Side-chain replacements in an antibody Fv against a carrot H15 domain-containing protein

The target is an H15 domain-containing protein from Daucus carota subsp. sativus, or possibly one domain of it: MVLMMNAQPSNYKEPSRPSYEEMICQAISSLNNKNGSSSTAIAKFIQKHYGRLPNNSRKKLLGRLKKLVASNKLVRVKNSFKLPP

The starting binder is an antibody Fv of 234 residues: VH: QVQLQQSGPRLVRPSQTLSLTCAISGDSISSDDRAFSWIRQSPSRGLEWLGRTFPLSPEDNEYAVSVKSRITVNPDTSRNQFTLQLNSVTPEDTALYYCARTHFAGGGGILDYWGQGTLVTVSS VL: QSALTQPASVSGSPGQSITISCTGTSSDIGRYNYVTWYQQHPDKAPKVLLYYVSRRRSGVSSRFSGSKSGNTASLTISGLQAEDQADYHCSSAASDASWVFGGGTKLTVL

A model of the two together, with the target as the first chain:
């Protein structure tokens, strides 16, 4: 009898988390704030929708936001971030 | 090999409390990127998410509006398990109950491992 | 009265392709990319097939694919096989912090 408790194969890979870029873009798009989304709002969205991130996650998030602005993948307006037009 | 093993009574009388336990092996309940959920299934309602516990922050537990006034989901980290308590049951609570692990890494919470199911009948 | 609408049944012959729809609203499927598809064989718990609309769980055949457009998500199964006969459920996060499921679709392979 092999009705064994809904066990998964030993080579199962857990679901992978999207990149910070993907999570940030989903957050900004879903929050849909006409004045952009603050880093605090983006962090809160990511924690709620993708779970708790590793230690220093807020500092890492800020670093990624800066990189995305520097690469023209985001637009910074004061203390908020928007997707480019 | 993550496994979720359910236990608890299969017959509960109306107005009593339904209590089920889900024991986890191959994973720790104390995790930052996981929650642990209860789901039920009936012919009339299909699959119905009931609620989930965040074992490291149970104050953030979430419950479906339909049962929020009657449900509690509690982690027990010392036994690596979690429980469902559903108060004041009626025959409409008759269903096949599942526990499941909720993994957030894929976005929005994925039920990637399920228990074997427990058919609970609420009847006089 | 599932929050997400699926056809009650779909059928196909071995080797054909079929598509199962899952229609929600701008508050769930239209809002987020958090569509999950579960396969459930008789007397078994559901198993994840796809998540994040189109990502396959490890070990799931490339015959299974997912997409969405507007408020409708779709599961496509190509090259139907007898073992694909099962119930299929979609789910999505909703803006009120709940999780919603479709009513399920029974797939029959003729």
């Amino acid at each position: 009898m092999v009705l064994m408790m809904n066990a998964q194969p030993s080579n199962y890979k857990e679901p992978s988390r999207p990149s910070y870029e993907e999570m940030i873009c989903q957050a900004i798009s879903s929050l849909n704030n006409k004045n952009g989304s603050s880093s605090t709002a983006i962090a809160k969205f990511i924690q709620k929708h993708y779970g708790r991130l590793p230690n220093n996650s807020r500092k890492k998030l800020l670093g990624r936001l800066k990189k995305l602005v520097a690469s023209n993948k985001l637009v910074r307006v004061k203390n908020s971030f928007k997707l480019p037009p | 090999q993550v496994q979720l093993q359910q236990s608890g009574p299969r017959l509960v009388r109306p107005s009593q409390t339904l209590s089920l336990t889900c024991a986890i092996s191959g994973d720790s309940i104390s995790s930052d990127d996981r929650a642990f959920s209860w789901i039920r299934q009936s012919p009339s309602r299909g699959l119905e998410w009931l609620g989930r516990t965040f074992p490291l922050s149970p104050e953030d537990n979430e419950y479906a509006v339909s049962v929020k006034s009657r449900i509690t989901v509690n982690p027990d980290t010392s036994r690596n398990q979690f429980t469902l308590q559903l108060n004041s049951v009626t025959p409409e609570d008759t269903a096949l109950y599942y526990c499941a692990r909720t993994h957030f890494a894929g976005g929005g919470g994925i039920l990637d491992y399920w228990g074997q199911g427990t058919l609970v009948t609420v009847s006089s | 009265q599932s929050a997400l609408t699926q056809p009650a049944s779909v059928s196909g012959s071995p080797g054909q392709s079929i598509t199962i729809s899952c229609t929600g609203t701008s508050s769930d499927i239209g809002r987020y990319n958090y569509v999950t598809w579960y396969q459930q064989h008789p007397d078994k718990a559901p198993k994840v097939l796809l998540y994040y609309v189109s990502r396959r769980r490890s070990g799931v055949s490339s015959r299974f694919s997912g997409s969405k457009s507007g408020n409708t998500a779709s599961l496509t199964i190509s090259g139907l096989q007898a073992e694909d006969q099962a119930d299929y459920h979609c789910s999505s996060a909703a803006s009120d912090a709940s999780w919603v499921f479709g009513g399920g679709t029974k797939l029959t392979v003729l």

The modelled site spans two parts of the target. A long loop runs from Met4 to Pro18 and includes Tyr12, Glu14, Pro15 and Arg17. A helical surface presents Glu22, Gln26, Ser30, Phe45, Lys48, His49 and Tyr50, with Gly51 and Arg52 in the loop beyond. Binder residues are marked VH or VL throughout, and unmarked residues are the target's. Numbering is sequential along each chain and follows no antibody convention.

All structures and all effects on binding are computed rather than measured. Each variant is made from, and compared with, the best design so far, called the incumbent.

1. The VH His103Val variant, in CDR-H3, receives a predicted verdict of detrimental. The replacement exchanges a ring capable of hydrogen bonding for a short, branched hydrocarbon. Neither the starting design nor the variant can be placed reliably on the target, so no contact explains the result. The starting design remains the incumbent.

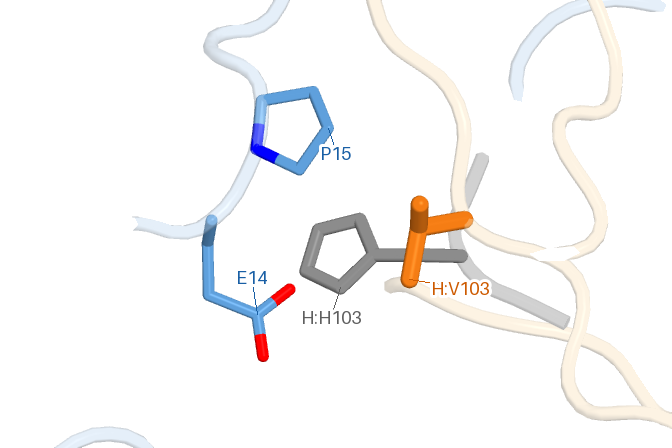
VH His103Val is shown with the old side chain in gray, the new one in orange, and target residues Glu14 and Pro15 in blue. These views use one predicted model apiece and draw its polar contacts as dashes; the text goes by what most predictions agree on, which may be fewer bonds.

2. For VH Asp32Asn, in CDR-H1, the computed call is better. The aspartate design has no dependable binding geometry, whereas the asparagine rests against Arg52. An amide keeps nearly the shape of a carboxylate and costs less to withdraw from water, which may help, although there are no earlier contacts for comparison. The variant becomes the incumbent.

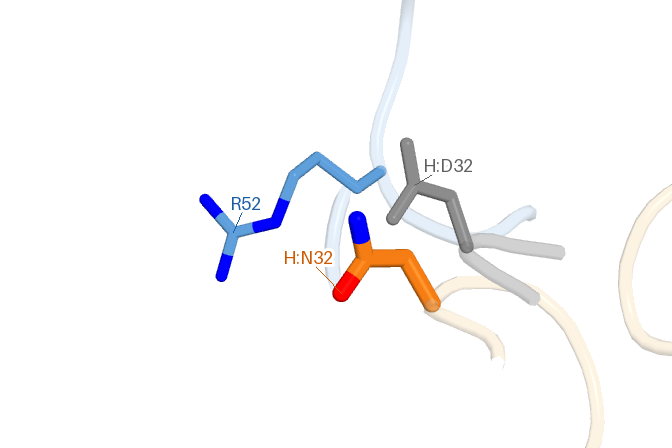
VH Asp32Asn is shown with target Arg52.

3. For binding to the target, VH Gly106His in CDR-H3 is predicted to be very harmful. The glycine only grazes Pro15 and Ser16, yet with histidine the Fv no longer finds a well-defined position. The loop probably needs either the clearance or the unusual backbone angles that glycine allows. The glycine stays.

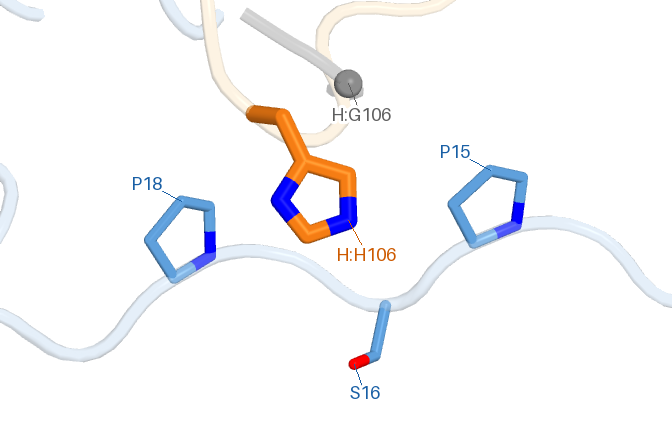
VH Gly106His is shown with target Pro15, Ser16 and Pro18.

4. The modelled binding call for VH Asp33Lys, in CDR-H1, is a loss. The aspartate forms a salt bridge with Arg17, while the lysine merely brushes Arg17 and Arg52. Packing between VH Asp112 and Tyr12 also disappears. A likely cause is that the charge reversal removes an attraction and sets a positive group near two arginines. The aspartate is retained.

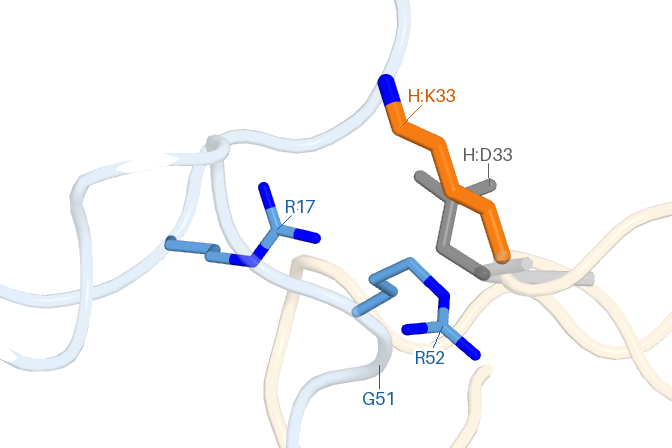
VH Asp33Lys is shown with target Arg17, Gly51 and Arg52.

5. In CDR-H3, VH Gly108Ser is expected to weaken binding. Both residues make a main-chain hydrogen bond with His49, but the Fv moves on the target. VH Phe104 gains contact with Gly51, and VH Ala105 with Pro15 and Ser16. In exchange, VH Ala105 loses its main-chain bond with Arg17, and VH Asp112 loses both its hydrogen bond and its packing with Tyr12. Even a small side chain seems to reseat the loop unfavorably, and the incumbent stands.

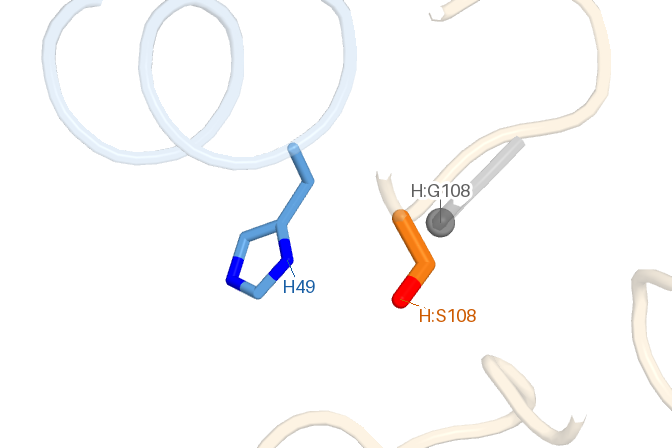
VH Gly108Ser is shown with target His49.

6. The VL Tyr34Phe variant, in CDR-L1, receives a predicted verdict of beneficial. The tyrosine lies against His49 and Tyr50 and hydrogen-bonds to both. Phenylalanine gives up those bonds but keeps the packing and extends it to Gln26 and Phe45. Elsewhere, VH Phe104 meets Gly51, and the VL Arg31 backbone loses a bond to Gln26. This largely aromatic patch appears to value a snug nonpolar ring above the bonds of a hydroxyl. The replacement is carried forward.

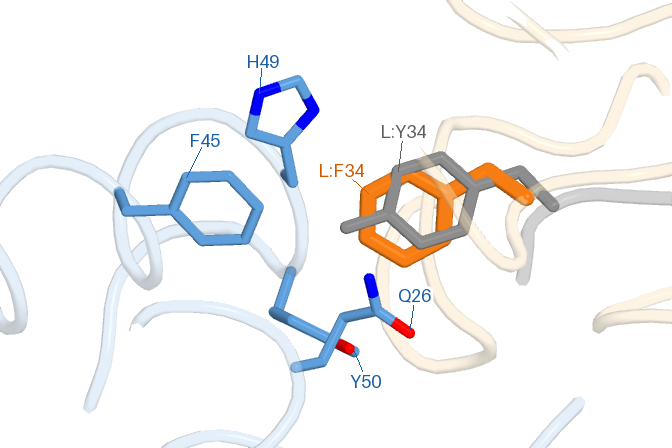
VL Tyr34Phe is shown with target Gln26, Phe45, His49 and Tyr50.

7. For VL Ser58Arg, in CDR-L2, the computed call is worse. The serine touches Lys13 and hydrogen-bonds to its backbone, whereas the arginine lies along Tyr12 and Lys13 without that bond. The Fv repositions, bringing VH Arg52 and VH Glu62 to Lys48, and VH Asp60 to Gln47. These mixed changes do not settle the cause, but a long cationic side chain may be poorly suited to the surroundings of Lys13. The variant is set aside.

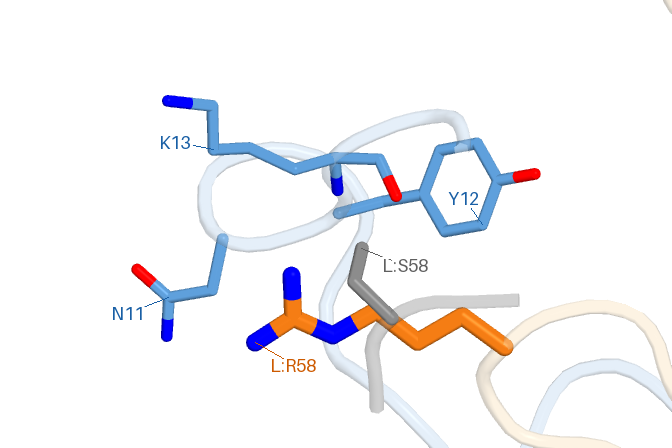
VL Ser58Arg is shown with target Asn11, Tyr12 and Lys13.

8. For binding to the target, VH Phe104Tyr in CDR-H3 together with VL Ser58Gly in CDR-L2 is predicted to be beneficial. The VH ring moves from Tyr50 and Gly51 to His49 and Tyr50. The VL glycine gives up the serine's hold on Lys13 and only skims Asn11 and Tyr12. As the Fv resettles, VL Tyr51 bonds to the Ser16 backbone, and VL Tyr52 and VL Arg55 reach Pro18. The gain may come from this new seating, but neither replacement is tested alone, so neither can take the credit. Both enter the incumbent.

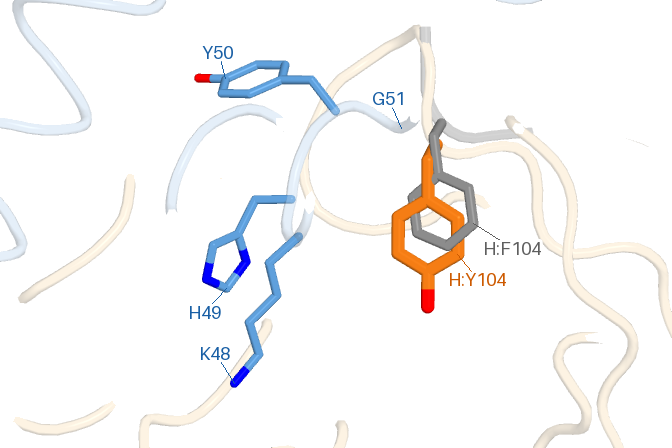
VH Phe104Tyr is shown with target Lys48, His49, Tyr50 and Gly51.

9. The modelled binding call for VL Arg57Pro, in CDR-L2, is a gain. Both side chains sit against Tyr12, so the local contact explains little, but the complex rearranges. VH Arg34 forms a salt bridge with Glu14, VH His103 transfers its hydrogen bond from Glu14 to the Pro15 backbone, and VL Lys47 meets Ala7. Bonds from VL Asn33 to Gln26 and from VL Tyr51 to Ser16 are lost. Proline restricts the backbone and may thereby favor a better fit to the target's long loop. It is kept.

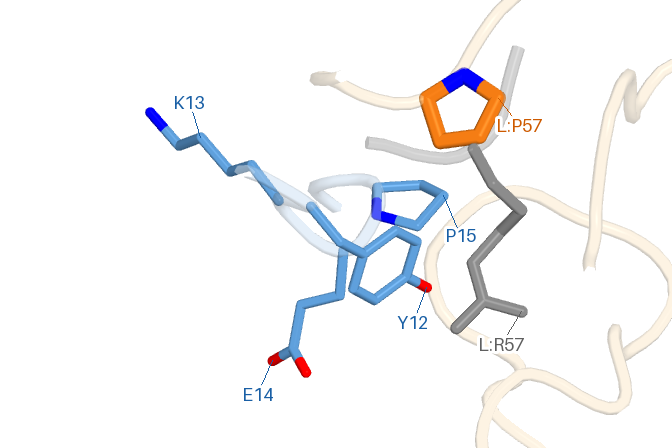
VL Arg57Pro is shown with target Tyr12, Lys13, Glu14 and Pro15.

10. The VH Asp60Tyr variant, in CDR-H2, receives a predicted verdict of inconsequential. A salt bridge with Arg52 gives way to a glancing contact with Gln47, while VL Gly58 gains a main-chain bond with Lys13. Either the bridge contributes little, as is common for ion pairs near solvent, or the new bond offsets its loss. The incumbent keeps its aspartate.

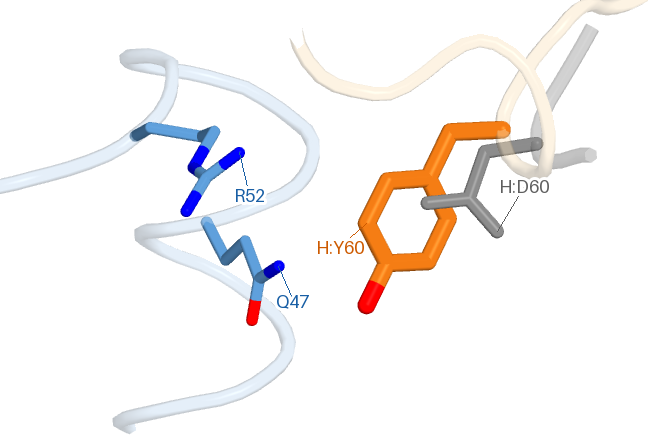
VH Asp60Tyr is shown with target Gln47 and Arg52.

11. For VH His103Ala, in CDR-H3, the computed call is worse. Alanine still touches Glu14 and Pro15 but cannot reproduce the histidine's hydrogen bond to the Pro15 backbone. The Fv moves, parting VH Tyr104 from His49 and Tyr50 and breaking the main-chain bond between VH Asn32 and Arg52. A new salt bridge from VH Asp33 to Arg52 and a contact from VH Gln3 to Met5 do not compensate. Since valine also fares worse here, the polar ring probably supplies something that small hydrocarbons cannot. The histidine stays.

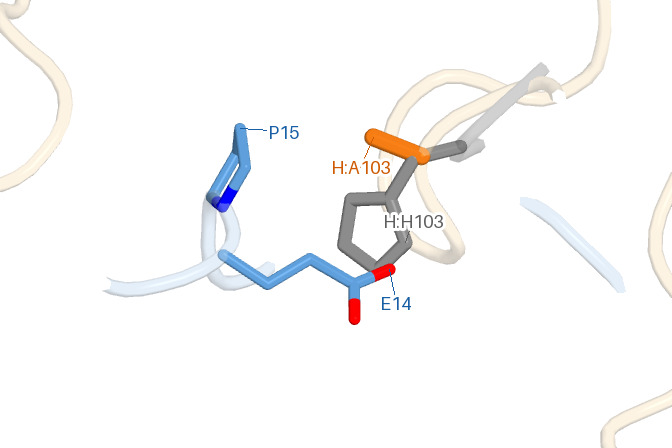
VH His103Ala is shown with target Glu14 and Pro15.

12. For binding to the target, the framework replacement VL Tyr51Met is predicted to be very harmful. Both residues contact Pro15, but VH His103 loses its bond to that residue's backbone. The other changes look benign: VH Gln3 reaches Met5, VH Ala105 reaches Ser16, and VH Asp112 no longer lies close to the like charge of Glu14. The contacts thus account only partly for so large a loss. Aromatic rings stack well on proline, and flexible methionine may be a poor substitute for that flat support. The tyrosine is retained.

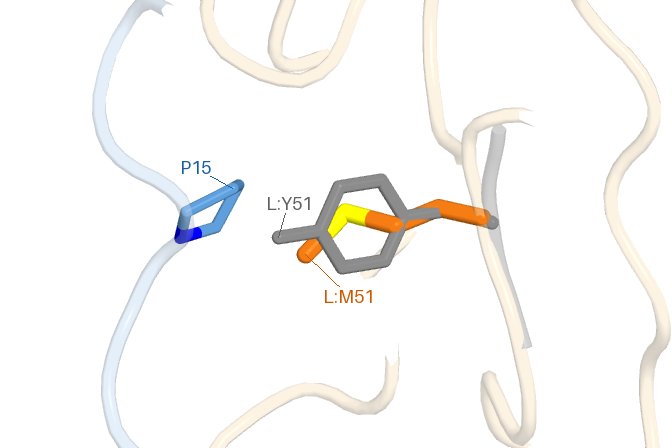
VL Tyr51Met is shown with target Pro15.

13. The modelled binding call for VL Tyr32Val, in CDR-L1, is a loss. The tyrosine spans Ser30, Phe45 and His49, whereas valine makes only marginal contact with Gln26 and Ser30. VL Arg31 gains contact with the target's Asn32, and VL Ala97 with Lys48, without making up the difference. Valine is apparently too short to reach the aromatic patch, and the incumbent is unchanged.

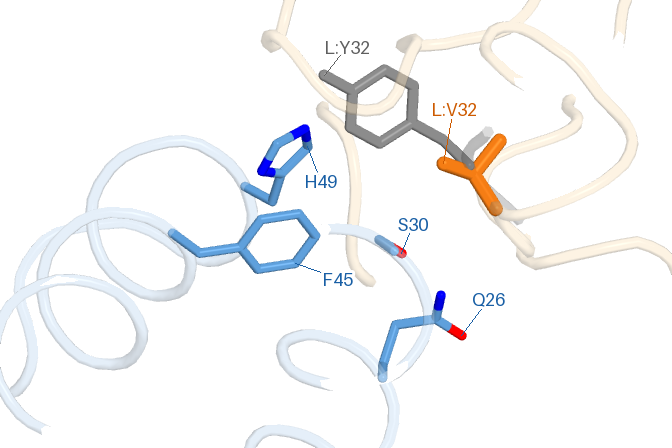
VL Tyr32Val is shown with target Gln26, Ser30, Phe45 and His49.

14. In CDR-H1 and CDR-H3 respectively, VH Asp33Ser and VH Ile110Leu together are expected to weaken binding. In this incumbent the aspartate only brushes Tyr50, and the serine is similarly peripheral at Arg17. Leucine, like isoleucine, rests on Pro15. The larger changes lie elsewhere: VH Asn32 loses its main-chain bond with Arg52, VH Tyr104 leaves His49, and VH Ala105 trades Arg17 for Pro15, while backbone bonds form from VH Gly107 to His49 and from VL Gly58 to Lys13. The loss cannot be assigned to either replacement, and neither is kept.

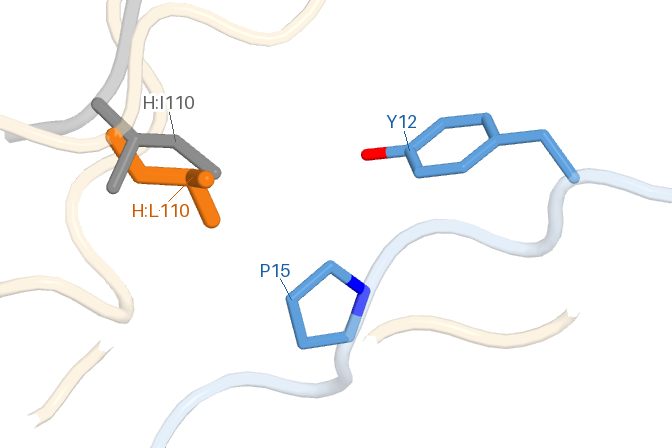
VH Ile110Leu is shown with target Tyr12 and Pro15.

15. The VH Asp112Asn variant, in CDR-H3, receives a predicted verdict of inconsequential. Asparagine preserves the hydrogen bonds to Gln8 and Tyr12 and turns a like-charge approach to Glu14 into a hydrogen bond. VH His103 also bonds to Glu14. However, the aspartate's packing against Tyr12 is lost, as is that of VL Lys47 against Ala7. Better electrostatics and poorer packing plausibly cancel, and the aspartate remains.

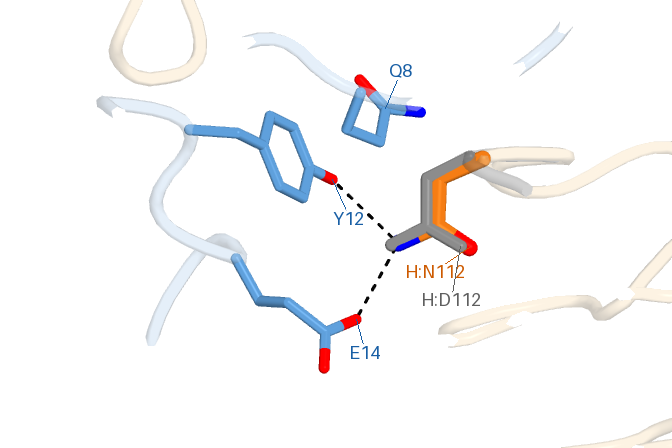
VH Asp112Asn is shown with target Gln8, Tyr12 and Glu14.

16. For VH Tyr104Trp with VH Gly108Tyr, both in CDR-H3, the computed call is far worse. VH Tyr104 covers His49, Tyr50 and Gly51, but tryptophan retains only Gly51. The new VH Tyr108 loses the glycine's main-chain bond with His49 and finds no lasting partner. The bond from VH His103 to Pro15 and the contact from VL Lys47 to Ala7 also go. Added bulk probably pries the loop from the helical surface. The earlier serine result casts suspicion on VH position 108, but the two effects cannot be separated. Both replacements are discarded.

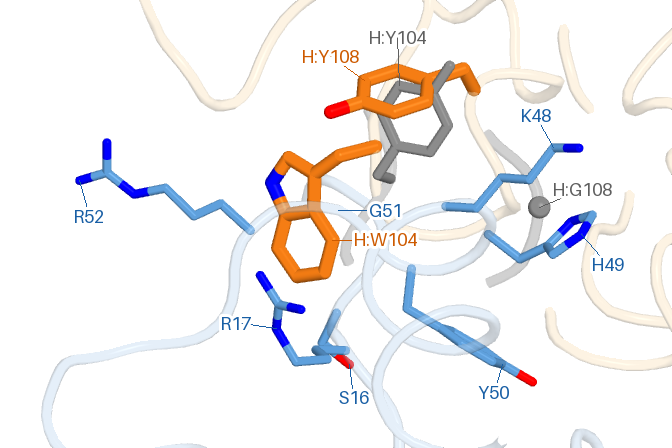
VH Tyr104Trp and VH Gly108Tyr are shown with target Ser16, Arg17 and Lys48 through Arg52.

17. For binding to the target, VH Ala105Leu in CDR-H3 is predicted to be inconsequential. Leucine keeps the alanine's contact with Arg17 and adds Ser16, with no change elsewhere. There seems to be room for a larger side chain, but these polar neighbors may offer little reward for extra hydrocarbon. The alanine stays.

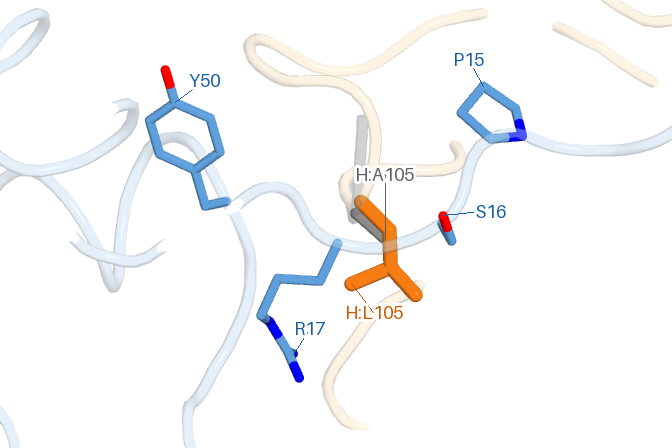
VH Ala105Leu is shown with target Pro15, Ser16, Arg17 and Tyr50.

18. The modelled binding call for VH Gly107Arg, in CDR-H3, is essentially no change. The glycine hardly engages His49 and Tyr50. Arginine lies against Lys48 and His49 and forms a main-chain bond with Lys48, but brings its positive charge close to that lysine. VH Tyr104 leaves His49 and Tyr50 to bond with the backbone of Pro15, Ser16 and Arg17, and VH Asn32 loses its main-chain bond with Arg52. Gains and losses appear to balance, and the incumbent stands.

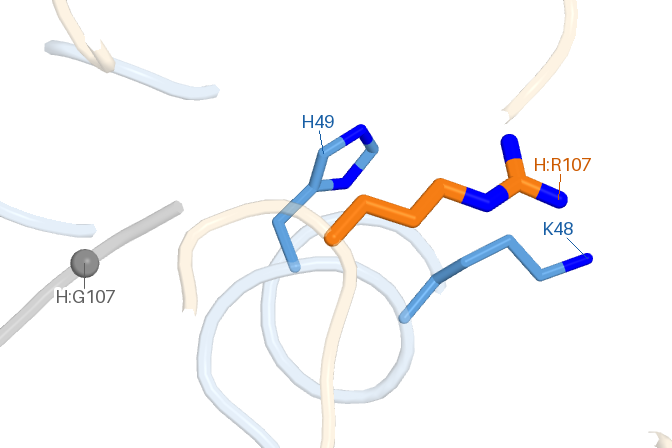
VH Gly107Arg is shown with target Lys48 and His49, with the old binder superimposed on the new pose.

The best design overall carries VH Asp32Asn, VH Phe104Tyr, VL Tyr34Phe, VL Arg57Pro and VL Ser58Gly. It is predicted to bind far better than the start, and its interface is modelled with confidence.

Its sequence is: VH: QVQLQQSGPRLVRPSQTLSLTCAISGDSISSNDRAFSWIRQSPSRGLEWLGRTFPLSPEDNEYAVSVKSRITVNPDTSRNQFTLQLNSVTPEDTALYYCARTHYAGGGGILDYWGQGTLVTVSS VL: QSALTQPASVSGSPGQSITISCTGTSSDIGRYNFVTWYQQHPDKAPKVLLYYVSRRPGGVSSRFSGSKSGNTASLTISGLQAEDQADYHCSSAASDASWVFGGGTKLTVL

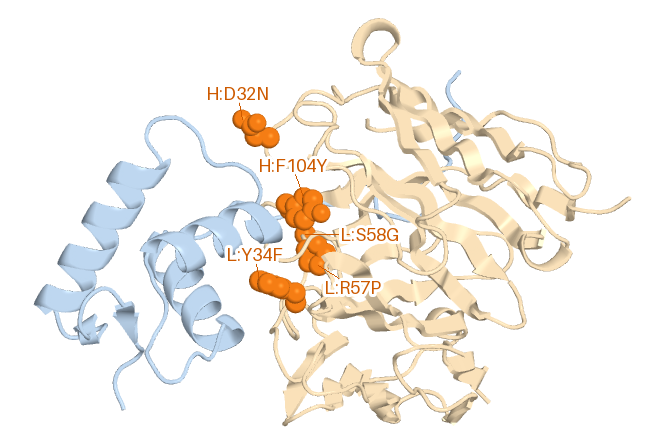
The whole final complex is shown with the target in pale blue, the binder in pale orange, and the side chains that differ from the start as orange spheres.

The predictions favor a binder that meets the target's helical surface with aromatic rings. VL Tyr32 and VL Phe34 cover Phe45 and His49, with phenylalanine preferred to tyrosine at VL position 34, while VH Tyr104 lies across His49, Tyr50 and Gly51. Polar contacts border this patch: VL Asn33 and VL Tyr52 bond to Gln26, VL Arg55 pairs with Glu22, and neutral VH Asn32 is preferred to aspartate beside Arg52.

Along the target's long loop, the predictions favor the aromatic ring of VL Tyr51 and the hydrogen-bonding ring of VH His103 at Pro15, where VH Ile110 also rests. They favor proline at VL position 57 against Tyr12, in an arrangement that pairs VH Arg34 and VH Arg101 with Glu14. VH positions 60, 105, 107 and 112 each tolerate the one alternative tried, without predicted gain.

The changes to avoid, on the same computed evidence, are side chains in place of VH Gly106 or VH Gly108, lysine at VH position 33, arginine at VL position 58, and aliphatic substitutes for the rings of VH His103, VL Tyr32 and especially VL Tyr51.